Designing a minibinder for a C-type lectin domain-containing protein from Onchocercidae

The target, a C-type lectin domain-containing protein: MRFLESENISAVKYERMCVEEDAHLVSIHSETENAFVYGLAGCERVFIGLRGQTSDRFGWLDGSRVDFKNFFPGFPLGTQYCAYMSGESMFWYTDSCFTKGCAVCKKVN

The starting binder, 85 residues long: MARLSLDPSLPRELLDRLAEELEEALRASSDPDARARRRLRLGESFEIEFEGRRRDERGRPGILVEARISHEGREFFIFPRLRRD

Backbone model:
Amino acid sequence: MRFLESENISAVKYERMCVEEDAHLVSIHSETENAFVYGLAGCERVFIGLRGQTSDRFGWLDGSRVDFKNFFPGFPLGTQYCAYMSGESMFWYTDSCFTKGCAVCKKVN
Amino acid sequence: MARLSLDPSLPRELLDRLAEELEEALRASSDPDARARRRLRLGESFEIEFEGRRRDERGRPGILVEARISHEGREFFIFPRLRRD
Repeated sequence: MRFLESENISAVKYERMCVEEDAHLVSIHSETENAFVYGLAGCERVFIGLRGQTSDRFGWLDGSRVDFKNFFPGFPLGTQYCAYMSGESMFWYTDSCFTKGCAVCKKVN
Repeated sequence: MARLSLDPSLPRELLDRLAEELEEALRASSDPDARARRRLRLGESFEIEFEGRRRDERGRPGILVEARISHEGREFFIFPRLRRD
């Protein structure tokens, strides 16, 4: 079974869809959680809930602390880009918020 | 109790297996509005629940499958939704 590519949409829309379920795009706080999120996703770009404010400052959309990072060397790029996890490597990248992908949401506890 | 510090491929394999069981059940039903649910629970800290139905939001025929995952007291959802014709 596979997720349908025809339903790939932007990170902005996915965050709205997460919020409708009382959730946010996923925050990730350990290598174990990173691998867990990787294992759930079935697409090449998995949008996560990290957003840049400056080239050196990022925050989770759910308001949790940024206490773990897994960027591929050379990333992040830019301050207003969205972040995604690669479906091939588990490393994080930045890109336009309007690229297509899939998403994992996490409910706030 | 089981913890999910497992092989990264394992959650995907579990999702695929449960989804296949769900689809088989829905295809076997003669009810065009059939719904089905499958659940896997490992200890107190991990649960996968699949919910499926015979129609999408617009009433078109097809098998729509949604996954809800609980892990260590947190709930996860995956988008887009699965559709099988």

The site combines a hydrophobic helical patch, target Phe36 and Leu40, with a strand around target Cys105. The binder's fourth strand pairs with that strand through backbone hydrogen bonds. Binder Phe76 faces the patch, while binder Phe79 rests against target Tyr14 and Met17.

All structures and effects here are predicted by a model, with no experimental test. Each round mutates the template, the best binder so far.

Q: What do Glu23Asp and Arg81Tyr do?

A: Predicted affinity is about unchanged, so the template stays. Binder position 23, in the second helix, has no stable target contact either way. Position 81, in the fifth strand, merely trades a marginal contact with target Leu4 for one with Leu40. Binder Pro8 and Pro11 lose their contacts with target Tyr38 and Gly39.

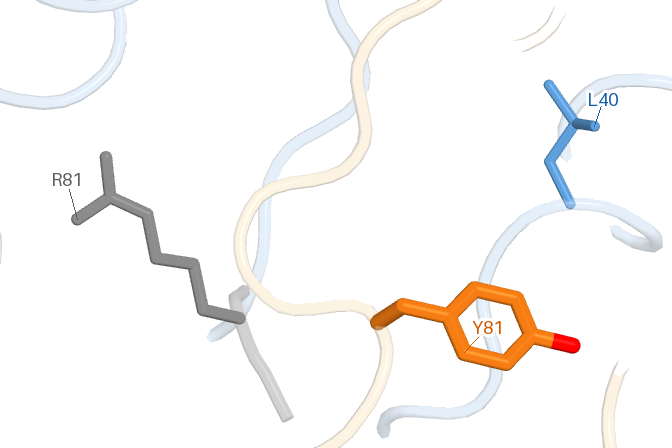
Arg81Tyr near target Leu40, with the old binder overlaid on the new pose (old side chain gray, new orange, target blue). These views use one predicted model apiece and draw its polar contacts as dashes; the text counts only contacts that most of the models share.

Q: How do Ile78Val and Pro80Lys fare?

A: The variant scores below the template. Binder Ile78 lay against target Leu40, and loop residue Pro80 against target Cys102. Valine is shorter and lysine more flexible, but the variant cannot be placed reliably, leaving the cause open.

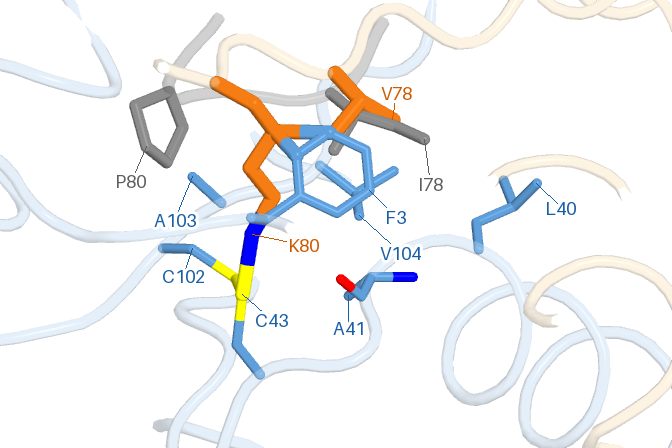
Ile78Val and Pro80Lys near target Leu40, Cys102 and Val104.

Q: What happens with Phe79Trp?

A: Predicted affinity falls. The loop phenylalanine fitted against target Tyr14, Met17 and Cys105, its backbone hydrogen-bonded to target Ala103. Tryptophan may be too bulky, though its placement is uncertain.

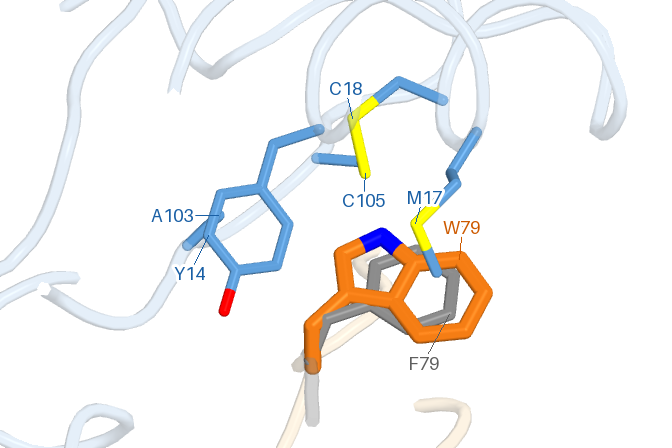
Phe79Trp among target Tyr14, Met17 and Cys105.

Q: Does Asp16Glu make a difference?

A: The predicted effect is neutral, and the mutation is not kept. The longer side chain reaches from the second helix to target Met1, where aspartate had no lasting contact, without evident benefit.

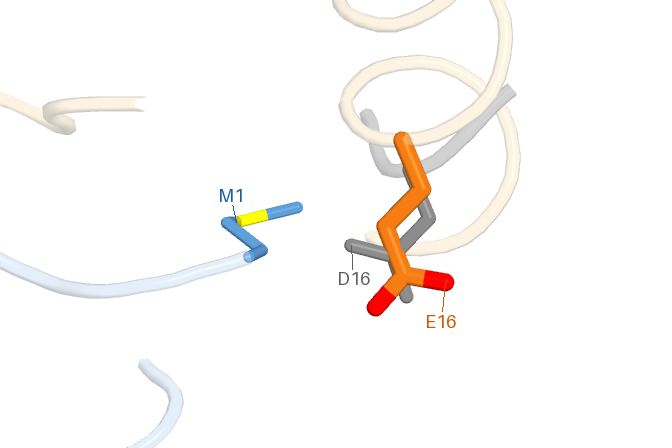
Asp16Glu beside target Met1.

Q: What about Glu75Lys with Arg84Lys?

A: This design is less likely to bind, by the model. Binder Glu75 formed a salt bridge and a backbone hydrogen bond with target Lys107, whereas Arg84 only grazed target Arg2. Repulsion between the lysines is plausible, but the new pose is unreliable and neither mutation is tested alone.

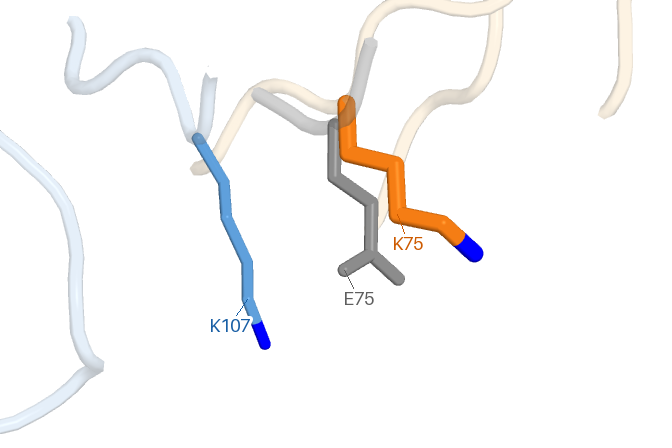
Glu75Lys beside target Lys107.

Q: What does Pro80Thr do on its own?

A: Its predicted effect is negative. Proline touched target Cys102, and with threonine no dependable pose emerges. The proline ring may hold the binder's loop in a useful shape.

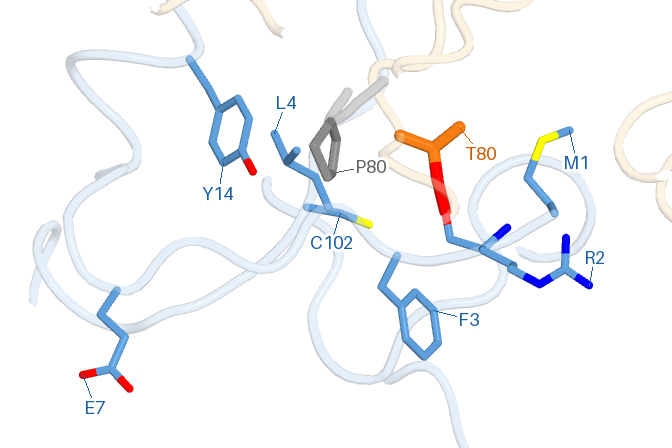
Pro80Thr near target Phe3, Tyr14 and Cys102.

Q: How does Arg83Lys compare?

A: Predicted affinity is lower, although the charge is preserved. This fifth-strand arginine only brushed target Leu4, and the variant's placement is uncertain, so contacts do not explain the loss.

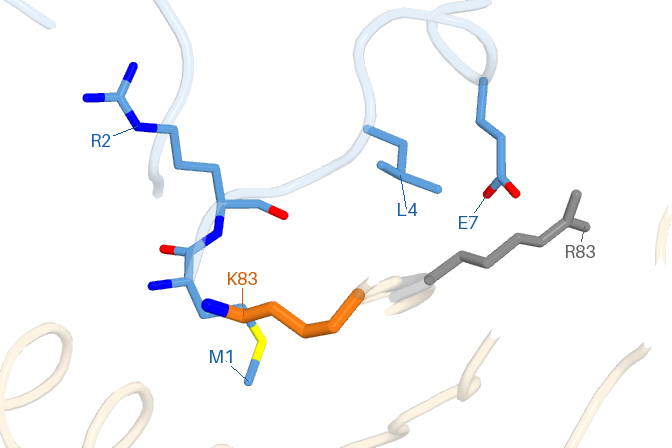
Arg83Lys, overlaid on the earlier pose, near target Arg2, Leu4 and Glu7.

Q: What follows from Glu66Arg and Phe76Tyr?

A: Predicted affinity rises, and this becomes the template. Binder position 66, in the third strand, previously had no steady partner and now forms a salt bridge with target Glu21. Tyr76 keeps phenylalanine's contacts with target Val26, Phe36, Leu40, Val104 and Lys106, and adds a hydrogen bond to target Glu33. Either new interaction, or both, could explain the gain.

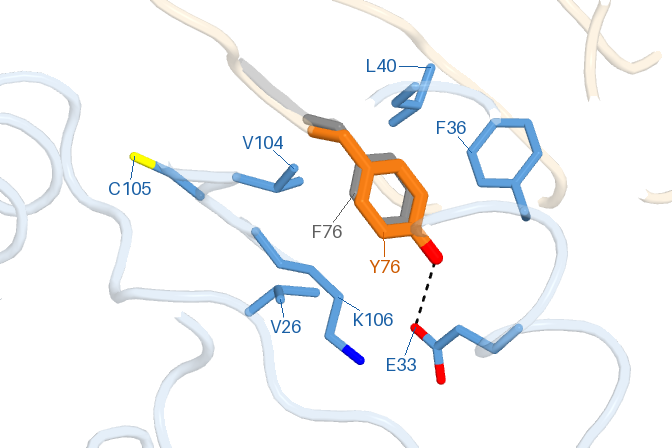
Phe76Tyr among target Val26, Glu33, Phe36 and Leu40.

Q: What do Leu15Gly and Tyr76Gln do?

A: Predicted affinity falls steeply. Binder Leu15 rested on target Leu40, beside the pocket occupied by Tyr76. Glycine can destabilize the second helix, and glutamine lacks a ring to fill that pocket. Either could matter, but there is no trustworthy pose to check.

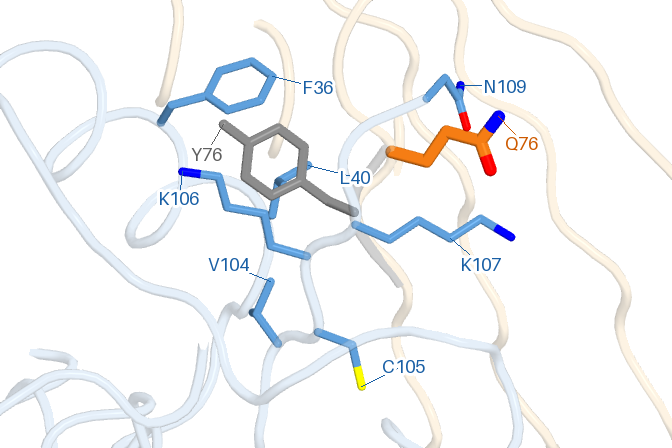
Tyr76Gln near target Phe36, Leu40 and Lys106.

Q: How does Phe77Ile fare?

A: It scores above the template and is carried forward. Phenylalanine contacted target Glu21, Ala23 and Cys105; isoleucine exchanges Ala23 for Lys107 and keeps the backbone hydrogen bond to Cys105. As the pose shifts, binder Arg66 settles against target Glu21 and binder Leu82 against target Met17, while binder Arg74 stops packing against target Lys106. A branched hydrophobic side chain probably suits this paired strand.

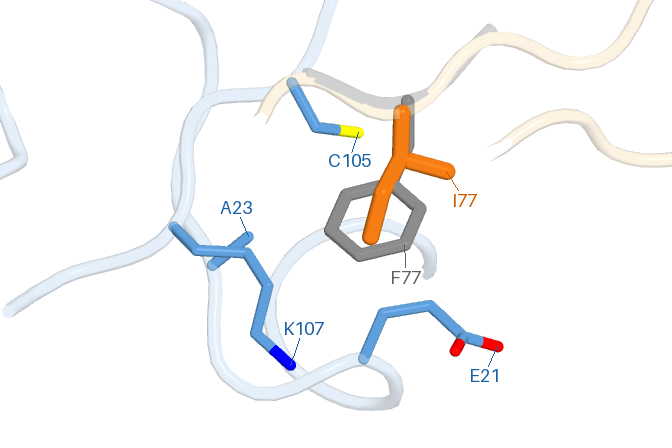
Phe77Ile near target Glu21, Ala23, Cys105 and Lys107.

Q: What is the effect of Pro80Arg?

A: The predicted effect is strongly negative. Proline has no stable target contact in this template, and arginine only skims target Leu4 and Leu40. Binder Arg12 and Leu82 lose target Ala41 and Met17, respectively. Together with the earlier replacements, this suggests that proline matters through loop shape.

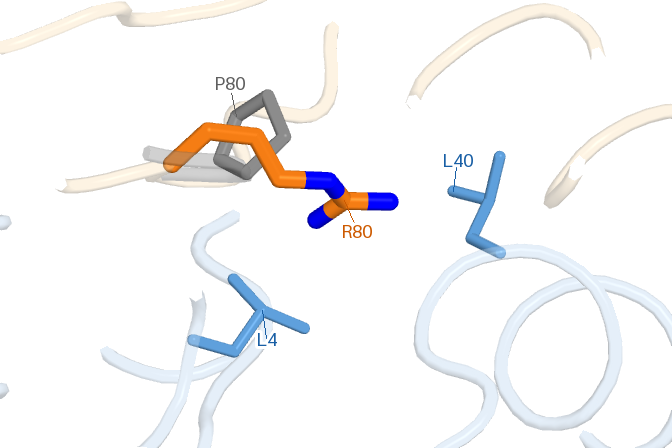
Pro80Arg near target Leu4 and Leu40.

Q: What about Arg12Phe with Gly73Gln?

A: The pair scores far below the template. Binder Arg12, in the second helix, hydrogen-bonded to the backbone of target Leu40 and touched Ala41. Phenylalanine's side chain cannot make that bond and lies against target Gly39. Loop position 73 loses its faint contact with target Asn109. The binder also shifts, losing contacts with target Met17 and Glu5, and neither mutation can be singled out.

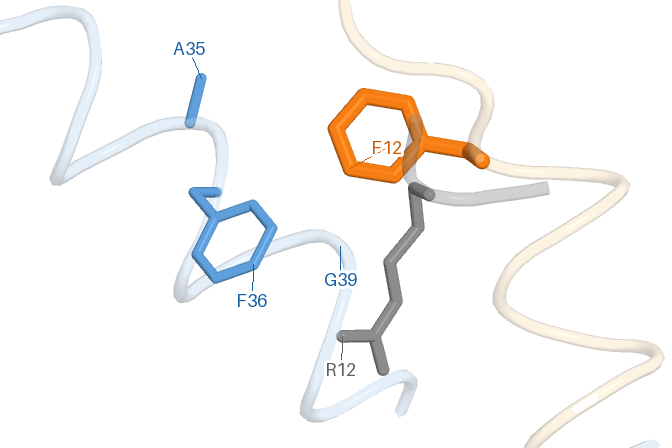
Arg12Phe near target Ala35, Phe36 and Gly39, with the old binder overlaid on the new pose.

Q: How do Leu15Phe and Leu82Lys compare?

A: Predicted affinity is much lower. In a shifted pose, binder position 15 loses its light touch on target Leu40. Leu82 nestled against target Ile9 and Met17, whereas lysine scarcely reaches target Phe3. A charge probably suits that hydrophobic surface poorly, though Leu15Phe may contribute.

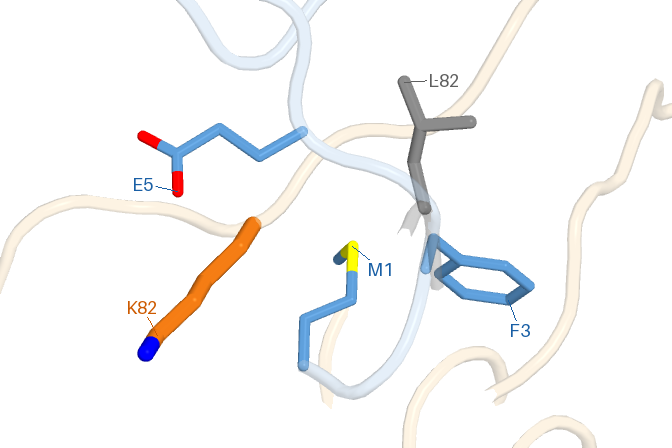
Leu82Lys near target Met1, Phe3 and Glu5, with the old binder overlaid on the new pose.

Q: What happens with Glu13Arg and Arg58Asp?

A: The variant scores about level with the template, which stays. Neither position steadily contacts the target before or after. The pose moves, gaining contacts such as a backbone hydrogen bond from binder Arg81 to target Glu5 and losing others at target Ala41 and Met17. These changes may offset each other.

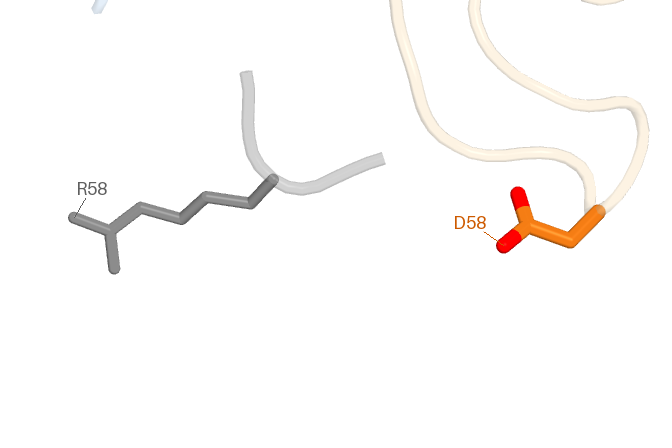
Arg58Asp, with the old binder overlaid on the new pose and no target residue near enough to draw.

Q: What do Arg66Glu and Ile77Thr do?

A: Binding becomes far less likely, by the model. Binder position 66 swaps its salt bridge to target Glu21 for a like-charge encounter. Thr77 keeps the backbone hydrogen bond but loses isoleucine's packing against target Glu21, Cys105 and Lys107. Both changes plausibly hurt; since threonine is also branched, branching alone may not suffice.

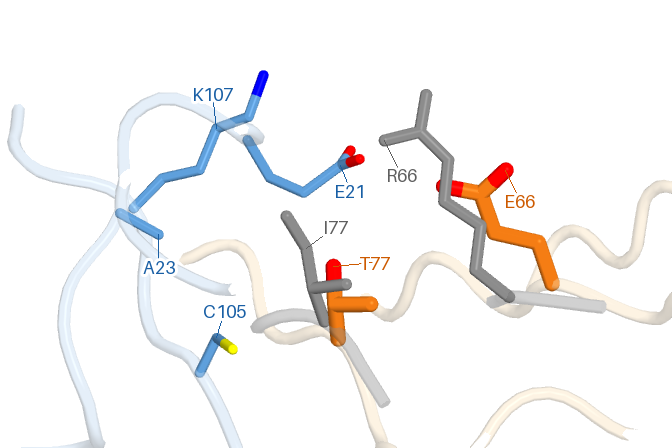
Arg66Glu and Ile77Thr near target Glu21, Cys105 and Lys107.

Q: How do Glu57Leu and Arg58Ala fare?

A: Predicted affinity is higher, and both join the template. Neither original residue had a stable target contact. Leu57, in the second strand, still has none, and Ala58 just grazes target Lys13. The benefit may be indirect: the pose shifts, forming salt bridges from binder Arg55 to target Glu20 and binder Glu75 to target Lys107, although contacts with target Ala41 and Glu5 disappear.

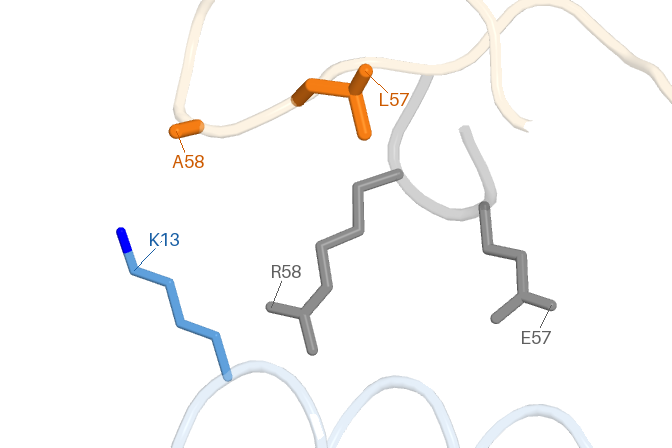
Glu57Leu and Arg58Ala with target Lys13, the old binder overlaid on the new pose.

Q: What is the effect of Arg81Pro?

A: Predicted affinity falls sharply. Arginine had no steady partner and proline gains target Leu4, but the pose shifts and binder Leu82 loses target Tyr14. Tyrosine was tolerated here earlier, so proline's constrained backbone may be distorting the fifth strand.

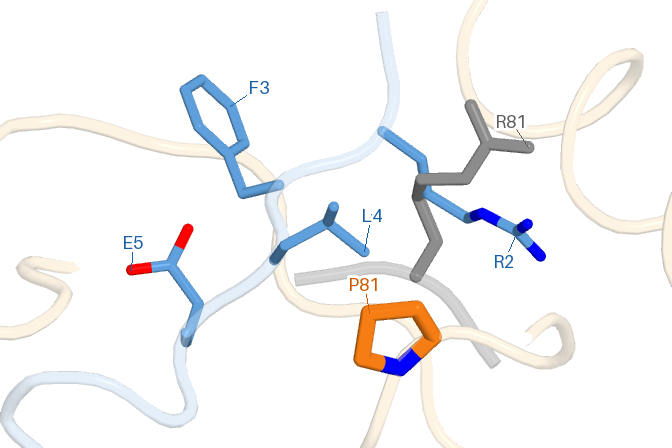
Arg81Pro near target Phe3, Leu4 and Glu5, with the old binder overlaid on the new pose.

The best design carries Glu57Leu, Arg58Ala, Glu66Arg, Phe76Tyr and Phe77Ile, and its predicted affinity is far higher than the starting binder's, with a confidently modelled interface.

Its sequence: MARLSLDPSLPRELLDRLAEELEEALRASSDPDARARRRLRLGESFEIEFEGRRRDLAGRPGILVRARISHEGREYIIFPRLRRD

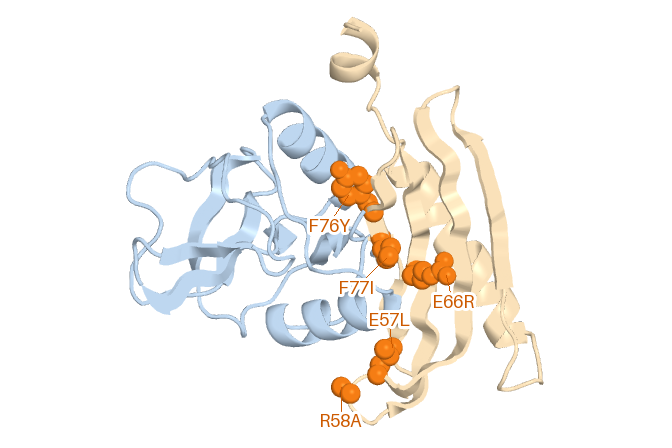
The final complex, with the target pale blue, the binder pale orange and side chains that differ from the start as orange spheres.

The predictions favor a binder strand that pairs with target Cys105 and Lys107. Along it, they favor Glu75 facing target Lys107, Tyr76 filling the hydrophobic pocket and reaching target Glu33, Ile77 against target Cys105, and Ile78 against target Leu40 and Val104. Binder Phe79 and Leu82 supply hydrophobic contact around target Tyr14, while binder Phe46 and His71 cover target Phe36. Around this core, binder Arg66 and Arg68 meet target Glu21, binder Arg55 meets target Glu20, and binder Arg84 meets target Glu7.

In the binder, the predictions disfavor tryptophan at 79, replacing Pro80, proline at 81 and lysine at 83. Less certainly, because these mutations come in pairs, they also disfavor like charges facing target Glu21 or Lys107, losing binder Arg12 or Leu15, and putting glutamine, threonine or lysine at the packing positions 76, 77 and 82, respectively.